User: What is the target, and where does the binder sit?

Expert: It is a YlbF family regulator from Bacillota, possibly a single domain. The binder, an antibody Fv, sits on a helical surface that mixes hydrophobic, polar and charged side chains.

User: Here is the target: MNAYDKGTELARALKESDEFKALGKARRELDTDAGARDMVKDFLRKQMEMQIEVMSGKADVKAKQDSLQKLGELLSLNARARDYISAYFRFQQVMQDIYKMIGDAVGEGMDPFAEK

And the starting Fv: VH: DVQLQESGPSLVKPSQTLSLTCSVTGDSISSDFWSWIRKFPGNRLEYMGYVFNLGLAVYNPSLKSRISITRDTSKNQYYLDLNSVTTEDTATYYCANDKGEYWGQGTLVTVSA VL: DIVLTQSPATLSVTPGNSVSLSCRASQSVLNDLHWYQQKSHESPRLLIKAASERFSGIPSRFSGSGSGTDFTLSINSVETEDFGMYFCQQYLNVPQTFGGGTKLEIK

Co-folded model of the target and the binder:
Amino acid sequence: MNAYDKGTELARALKESDEFKALGKARRELDTDAGARDMVKDFLRKQMEMQIEVMSGKADVKAKQDSLQKLGELLSLNARARDYISAYFRFQQVMQDIYKMIGDAVGEGMDPFAEK
Amino acid sequence: DVQLQESGPSLVKPSQTLSLTCSVTGDSISSDFWSWIRKFPGNRLEYMGYVFNLGLAVYNPSLKSRISITRDTSKNQYYLDLNSVTTEDTATYYCANDKGEYWGQGTLVTVSA
Amino acid sequence: DIVLTQSPATLSVTPGNSVSLSCRASQSVLNDLHWYQQKSHESPRLLIKAASERFSGIPSRFSGSGSGTDFTLSINSVETEDFGMYFCQQYLNVPQTFGGGTKLEIK
């Protein structure tokens, strides 16, 4: 059993998944509207920035939430942008589930203090 | 199959807070926009707002001062809180994904002294 | 708020005949309009999304057309199961709004 061969099989399965196909379709529709595409890029960047600041405990969380709120209101006005964001996060959930499955399977071996 | 189910009180007194729960099965709530819609007597539908990741919520401006929509991904639930209700808030409340593909069965909430 | 005006308020039809339901917006909503059916004691059911895209599982006798301010839901050869309320919804502007509905009833 070769882990690299199984990783290749997993990658192919992910590309053939309903979630990845939906993301591809939503991306093609988004690409027809450069304004919507820019809006999505800005939204995803701001969400990542806020997530990092929340994790670091920075005091200005309120201002970041207000900025994301305003962008969320603009995002509500663009169905292609919203469709892409939904498909993006659905596929990210699939990836997180896969990471969890792998982590659960090898977690004991990755912990140097695990009992033998 | 995705299913949504509203739960909460069917009777609320004026000036209190109306609190409803939407339980989602068959899908994770962390990857979609989830909304509340209500239907008044006389068949008038009103969009109330949605919630999304990291506490992002967008509300109908007519409700903004008294509405809160939140979520709990560990329970796969999202919530409606509507403060300071009056008899004009009597309606059937629905939860739905924001694209309108999946709807709960609806719950009638009566606001009465 | 964008007002959606649906007409007629009530439409009586004999099964087998075709009908058209109108939804007019107070300003352009591009093609960001959904159509829903709601039968008595049921939740709304998405029929048409984005003005003209039939949702999965919806019979082909339902079709949507229009853009901007004028939208039409067409039902070819109405069946007895089609009677009920029909709503349009715009999702271009916050707040998203619904029309007042058209009741489709048996003649």
């Amino acid at each position: 059993m070769n882990a690299y061969d199984k990783g290749t099989e997993l990658a192919r399965a992910l590309k053939e998944s309903d979630e990845f196909k939906a993301l591809g379709k939503a991306r093609r529709e988004l690409d027809t509207d450069a304004g919507a595409r820019d809006m999505v890029k800005d939204f995803l960047r701001k969400q990542m920035e806020m997530q990092i600041e929340v994790m670091s405990g920075k005091a200005d969380v309120k201002a970041k939430q207000d900025s994301l709120q305003k962008l969320g209101e603009l995002l509500s006005l663009n169905a292609r942008a919203r469709d892409y964001i939904s498909a993006y996060f659905r596929f990210q959930q699939v990836m997180q589930d896969i990471y969890k499955m792998i982590g659960d399977a090898v977690g004991e071996g990755m912990d140097p203090f695990a009992e033998k | 199959d995705v299913q949504l189910q509203e739960s909460g009180p069917s009777l609320v007194k004026p000036s209190q807070t109306l609190s409803l729960t939407c339980s989602v099965t068959g899908d994770s709530i962390s990857s979609d926009f989830w909304s509340w819609i209500r239907k008044f007597p006389g068949n008038r539908l009103e969009y109330m707002g949605y919630v999304f990741n990291l506490g992002l919520a967008v509300y109908n401006p007519s409700l903004k001062s008294r509405i809160s929509i939140t979520r709990d991904t560990s329970k796969n639930q999202y919530y409606l809180d509507l403060n300071s209700v009056t008899t004009e808030d009597t309606a059937t409340y629905y939860c739905a994904n924001d694209k309108g593909e999946y709807w709960g069965q609806g719950t009638l909430v009566t606001v009465s002294a | 708020d964008i007002v959606l005006t649906q007409s007629p308020a009530t439409l009586s039809v004999t099964p087998g005949n075709s009908v058209s339901l109108s939804c007019r917006a107070s300003q352009s909503v591009l093609n960001d309009l959904h159509w829903y059916q709601q039968k008595s004691h049921e939740s709304p059911r998405l029929l048409i999304k984005a003005a003209s895209e039939r949702f999965s599982g919806i019979p082909s006798r339902f079709s949507g057309s229009g853009s901007g301010t004028d939208f039409t839901l067409s039902i070819n050869s109405v069946e007895t199961e089609d009677f009920g309320m029909y709503f349009c919804q715009q999702y271009l502007n916050v707040p998203q709004t619904f029309g007042g509905g058209t009741k489709l009833e048996i003649k």

Numbering is sequential along the heavy chain (HC), light chain (LC) and target. How should I read the outcomes?

Expert: All structures and outcomes are computed, with no experimental confirmation. Each variant is compared with the baseline, the best design so far.

User: In HC CDR3, D98 forms a salt bridge with target R82, and K99 grazes target D83 and S86. Is the D98N/K99E variant predicted to bind more strongly?

Expert: No, more weakly, and its placement is uncertain. Losing the bridge or putting an acid near target D83 could be responsible.

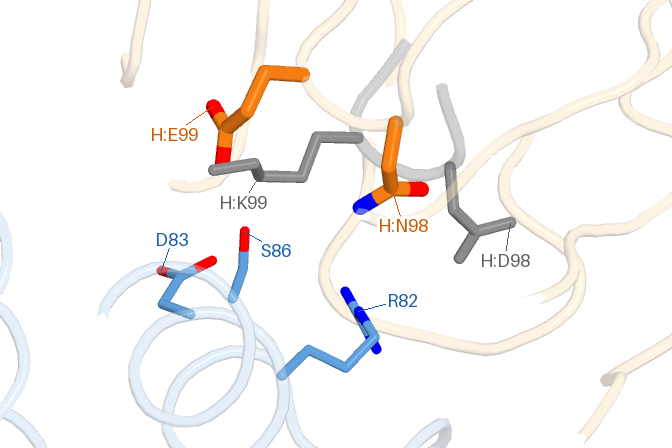
HC D98N and K99E near target R82, D83 and S86, with old side chains gray, new ones orange and target residues blue. Throughout, dashed lines are the polar contacts of just the one model drawn; the discussion ignores those that don't recur across predictions.

User: In HC CDR1, D27 pairs with target R90 and F33 rests against target I85. Is predicted binding preserved, improved or reduced following D27Y/F33S?

Expert: Reduced, with no reliable pose. A charge pair and a hydrophobic ring go together, so either loss may matter.

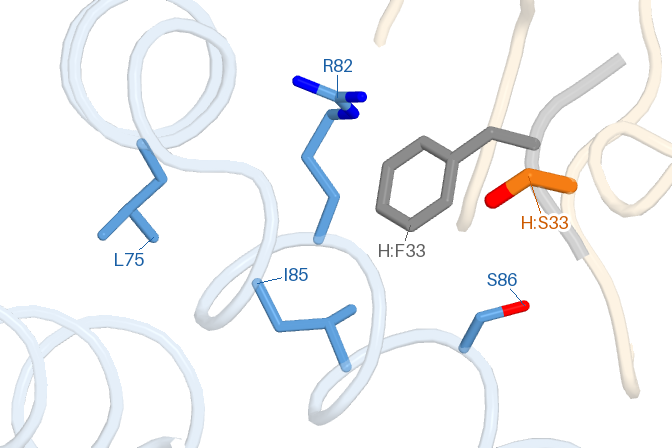
HC F33S with target L75, R82, I85 and S86.

User: HC G55, in CDR2, has no steady target contact. Is G55K predicted to be enhancing, neutral or detrimental?

Expert: Neutral. The lysine only brushes target Q65 and Q69, probably too lightly to count. The baseline stays.

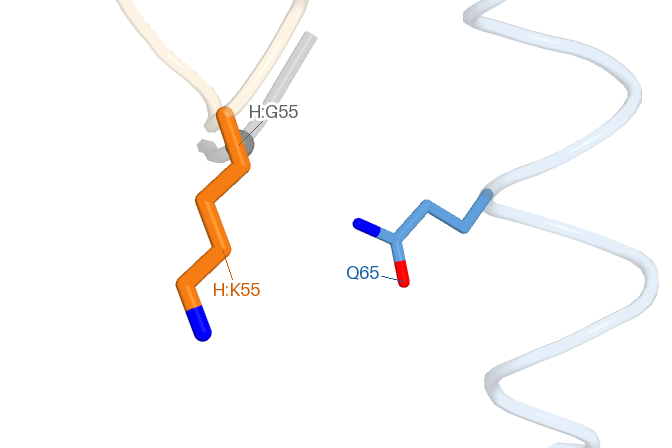
HC G55K with target Q65.

User: HC F33 touches target I85, and HC L54 touches target Q47. Say we make F33Y/L54S. Predicted gain, loss or no real change?

Expert: Loss, and the Fv finds no dependable position. Both swaps add a hydroxyl, which may be costly if buried without a partner.

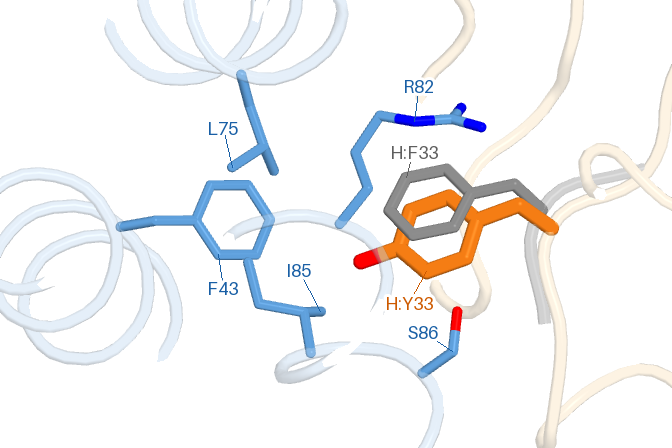
HC F33Y, laid onto the earlier design's pose, with target F43, L75, R82, I85 and S86.

User: HC S31, in CDR1, lies against target R90. Is S31L predicted to bind more strongly?

Expert: Yes, and it becomes the baseline. Leucine contacts target F89, R90 and Q93, and its backbone hydrogen-bonds to S86. It probably covers nonpolar surface that serine cannot reach. Elsewhere, LC D32 gains a salt bridge to target R80, while HC Y50 trades a hydrogen bond to target S76 for packing against S76 and R82.

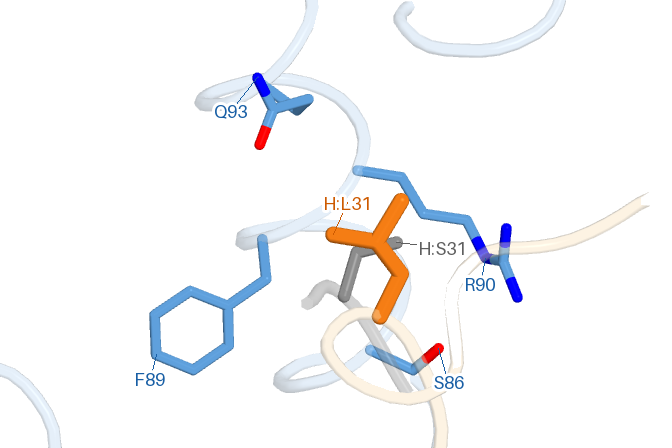
HC S31L with target S86, F89, R90 and Q93.

User: HC F33 now meets target R82 and I85, while LC N93, in CDR3, skims target L77. What happens to predicted binding with HC F33Q plus LC N93W?

Expert: It is greatly reduced, with no trustworthy pose. Every variant replacing HC F33 loses, suggesting that phenylalanine suits this spot, though each carries a second swap.

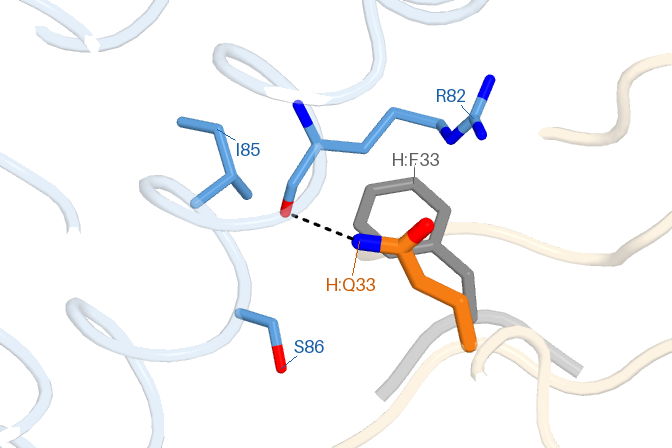
HC F33Q with target R82, I85 and S86.

User: HC L31 covers target F89, R90 and Q93, and HC L56 contacts target F43, Q69 and G72. How would you classify the predicted effect of L31K/L56M?

Expert: Strongly detrimental, and the placement is unresolved. Lysine may be repelled by target R90, and flexible methionine may fit less snugly than leucine. Their effects cannot be separated.

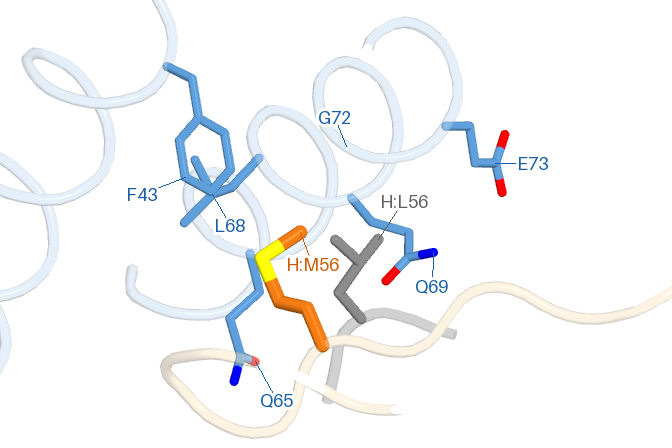
HC L56M with target F43, Q65, L68, Q69, G72 and E73.

User: HC D32 forms a salt bridge with target R90. Say we put in D32P. Predicted gain or loss?

Expert: No real change, so it is not kept. Proline nestles against target I85 and F89, and HC N53 gains a hydrogen bond to target Q47. These may offset losing the bridge and HC L31's backbone bond.

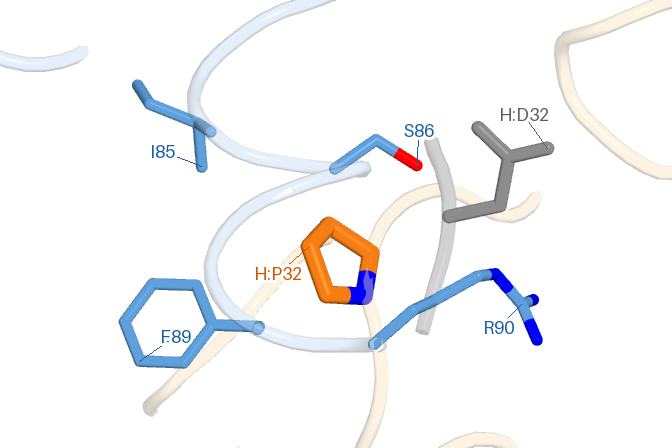
HC D32P with target I85, S86, F89 and R90.

User: HC L31 sits by target F89, and LC D32, in CDR1, pairs with target R80. Is HC L31I with LC D32R predicted to bind more strongly?

Expert: No, it appears comparable, and the baseline holds. Isoleucine keeps leucine's packing partners but lacks the backbone bond to target S86. Arginine bridges to target E29 and D83 while approaching the like-charged R80, so gains and costs may cancel.

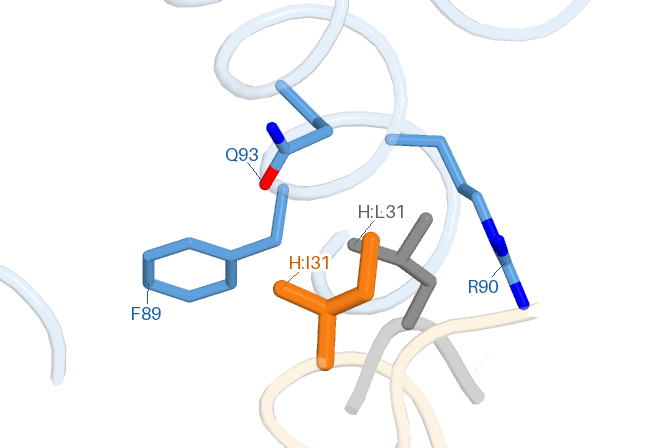
HC L31I with target F89, R90 and Q93.

User: HC D32 pairs with target R90, and HC K99 lies against target D83. Does D32Y/K99H preserve, improve or reduce predicted binding?

Expert: It reduces it sharply. Tyrosine leans on target R90 and histidine hydrogen-bonds to D83, but HC L31 loses its hold on S86 and R90. HC D98 also ends up near the like-charged target D83. Since proline is tolerated at HC 32, the missing bridge is probably not the whole explanation.

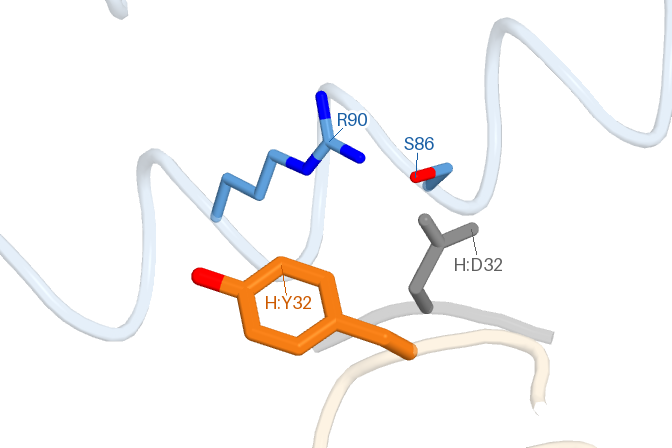
HC D32Y with target S86 and R90.

User: In LC CDR3, N93 grazes target L77, and Q96 grazes target S76 and R82. Is N93Q/Q96L predicted to be enhancing, neutral or detrimental?

Expert: Enhancing, so both swaps join the baseline. The longer glutamine settles against target L77, although LC V94 loses that contact, and the leucine only skims target R82. These small shifts do not clearly explain the gain.

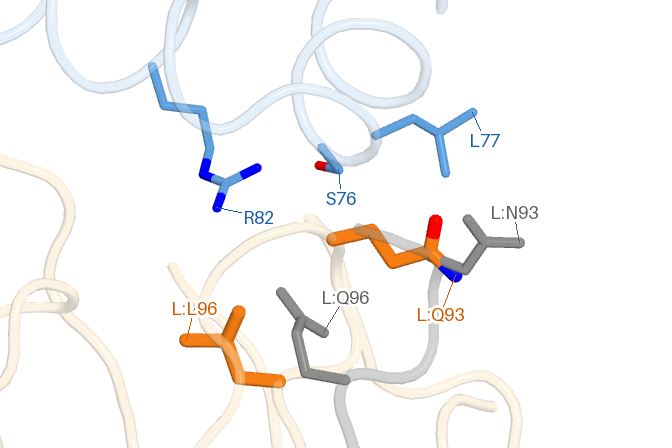
LC N93Q and Q96L with target S76, L77 and R82.

User: HC N53 lightly touches target F89, and HC G55 has no steady partner. Say we make N53F/G55K. Which way does predicted binding move?

Expert: It is a loss. The new ring reaches target F43, Q47 and F89, while lysine brushes Q69. However, HC F52 loses target F89, and HC A57 loses its backbone bond to target Q69. The ring may displace useful contacts.

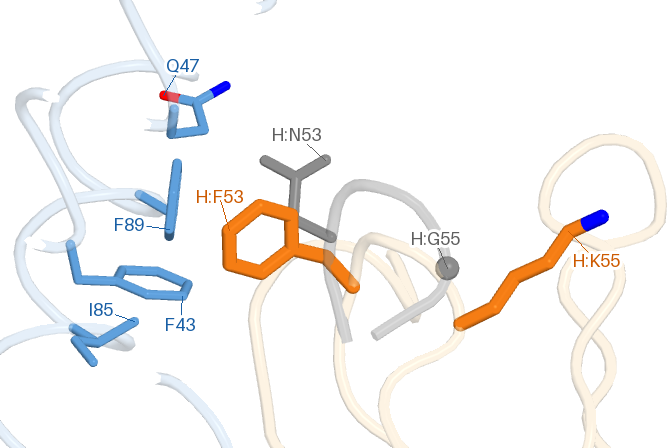
HC N53F and G55K with target F43, Q47, I85 and F89.

User: HC F52 sits against target F43, I85 and F89, and LC E53, in CDR2, pairs with target K25. Is HC F52W with LC E53L predicted to bind more strongly?

Expert: No, far more weakly. Tryptophan keeps target F43 and I85 but loses F89, and leucine finds no steady partner. An oversized ring, the lost salt bridge or both could account for it.

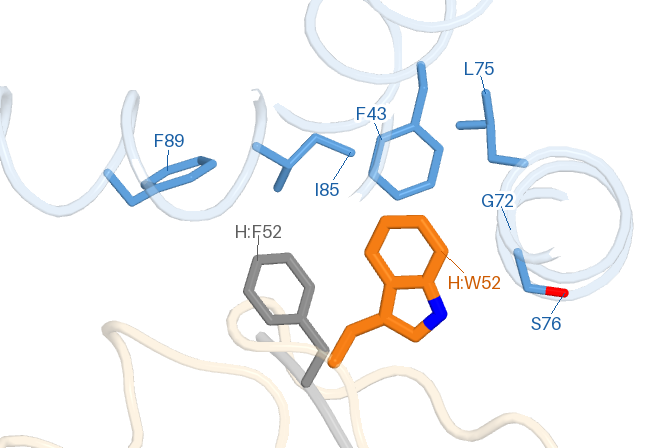
HC F52W with target F43, G72, L75, S76, I85 and F89.

User: Take HC N53 alone, with its light touch on target F89. Is predicted binding preserved, improved or reduced by N53F?

Expert: Reduced, so this swap hurts even without G55K. Phenylalanine again meets target F43, Q47 and F89, while HC F52 loses target I85 and F89. The neighboring rings seem to compete for one patch.

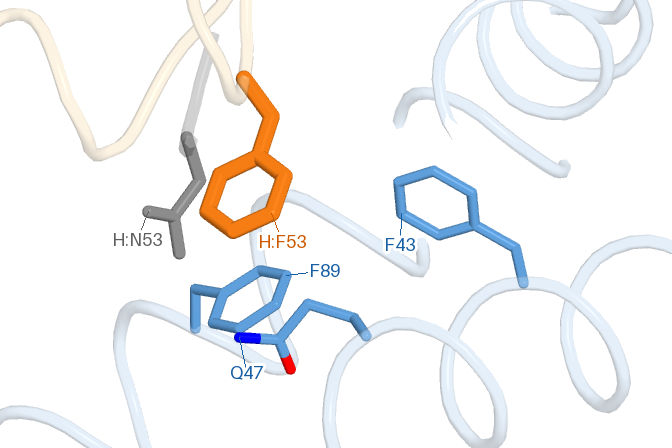
HC N53F with target F43, Q47 and F89.

User: HC L31 covers target F89, R90 and Q93, and LC Q93 touches target L77. How does the prediction classify HC L31Y with LC Q93N?

Expert: Severely detrimental. Tyrosine reaches out to hydrogen-bond with target Q96 but loses S86 and R90, and HC F52 loses target I85 and F89. Asparagine hardly reaches target L77. The ring may be too bulky, though the LC reversion could contribute.

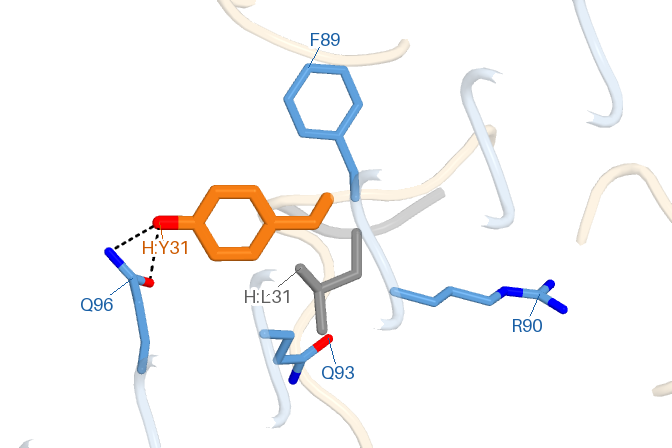
HC L31Y with target F89, R90, Q93 and Q96.

User: HC G55 still has no steady partner, and HC D98 now only grazes target R82. Say we combine G55K and D98N. Predicted gain, loss or no real change?

Expert: Gain, and both are kept. The pose shifts: the lysine's backbone hydrogen-bonds to target Q69, and asparagine lies against target R82 and hydrogen-bonds to it. HC L31 adds a backbone bond to target R90, while LC Q93 leaves target L77.

With the original salt bridge already gone, a neutral amide may suit a spot near the acidic target D83. Still, G55K is neutral alone on the starting design and D98N loses alongside K99E, so neither earns sole credit.

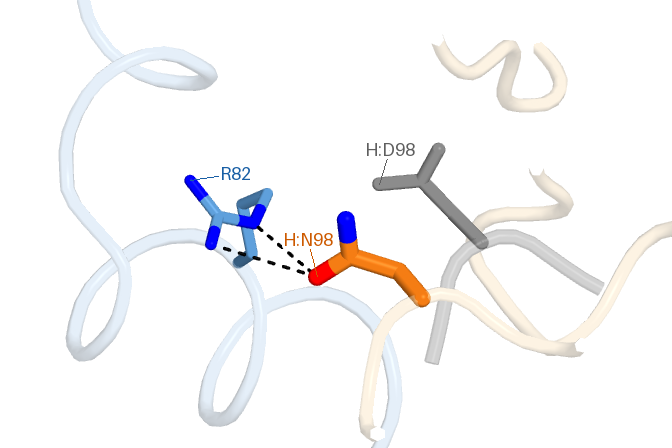
HC D98N with target R82.

User: Which design comes out best?

Expert: That last variant, carrying HC S31L, G55K and D98N with LC N93Q and Q96L. It has a confidently modelled interface and is predicted to bind far better than the start.

Its sequence is: VH: DVQLQESGPSLVKPSQTLSLTCSVTGDSISLDFWSWIRKFPGNRLEYMGYVFNLKLAVYNPSLKSRISITRDTSKNQYYLDLNSVTTEDTATYYCANNKGEYWGQGTLVTVSA VL: DIVLTQSPATLSVTPGNSVSLSCRASQSVLNDLHWYQQKSHESPRLLIKAASERFSGIPSRFSGSGSGTDFTLSINSVETEDFGMYFCQQYLQVPLTFGGGTKLEIK

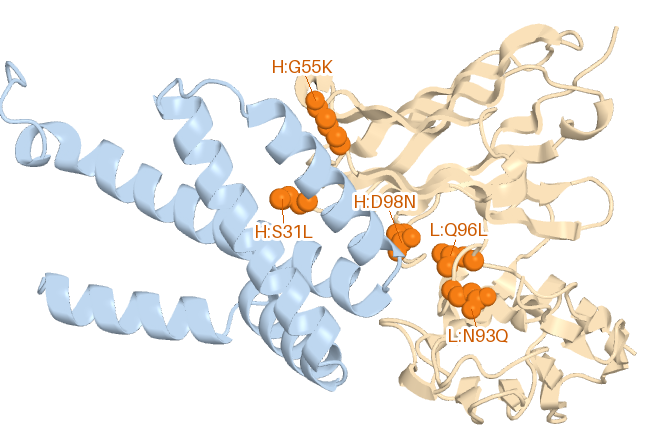
The final complex, with the target pale blue, the binder pale orange and side chains that differ from the start as orange spheres.

User: What does this target want from a binder?

Expert: The predictions favor well-fitted hydrophobic side chains surrounded by polar partners. The clearest case is a medium aliphatic residue at HC 31, against target F89, R90 and Q93. The best design also keeps HC F52 against target I85 and F89, HC F33 against target S76 and R82, and leucines at HC 54 and 56.

Around these, target R82 takes hydrogen bonds from HC Y50 and N98. Acids at HC 27 and 32 meet target R90, and those at LC 32 and 53 meet target R80 and K25, though both position 32 bridges appear replaceable. LC Q93 and L96 are favored as a pair.

The predictions disfavor phenylalanine at HC 53. On the less certain evidence of paired swaps, also avoid lysine or tyrosine at HC 31, tryptophan at HC 52, and replacing HC F33 or K99.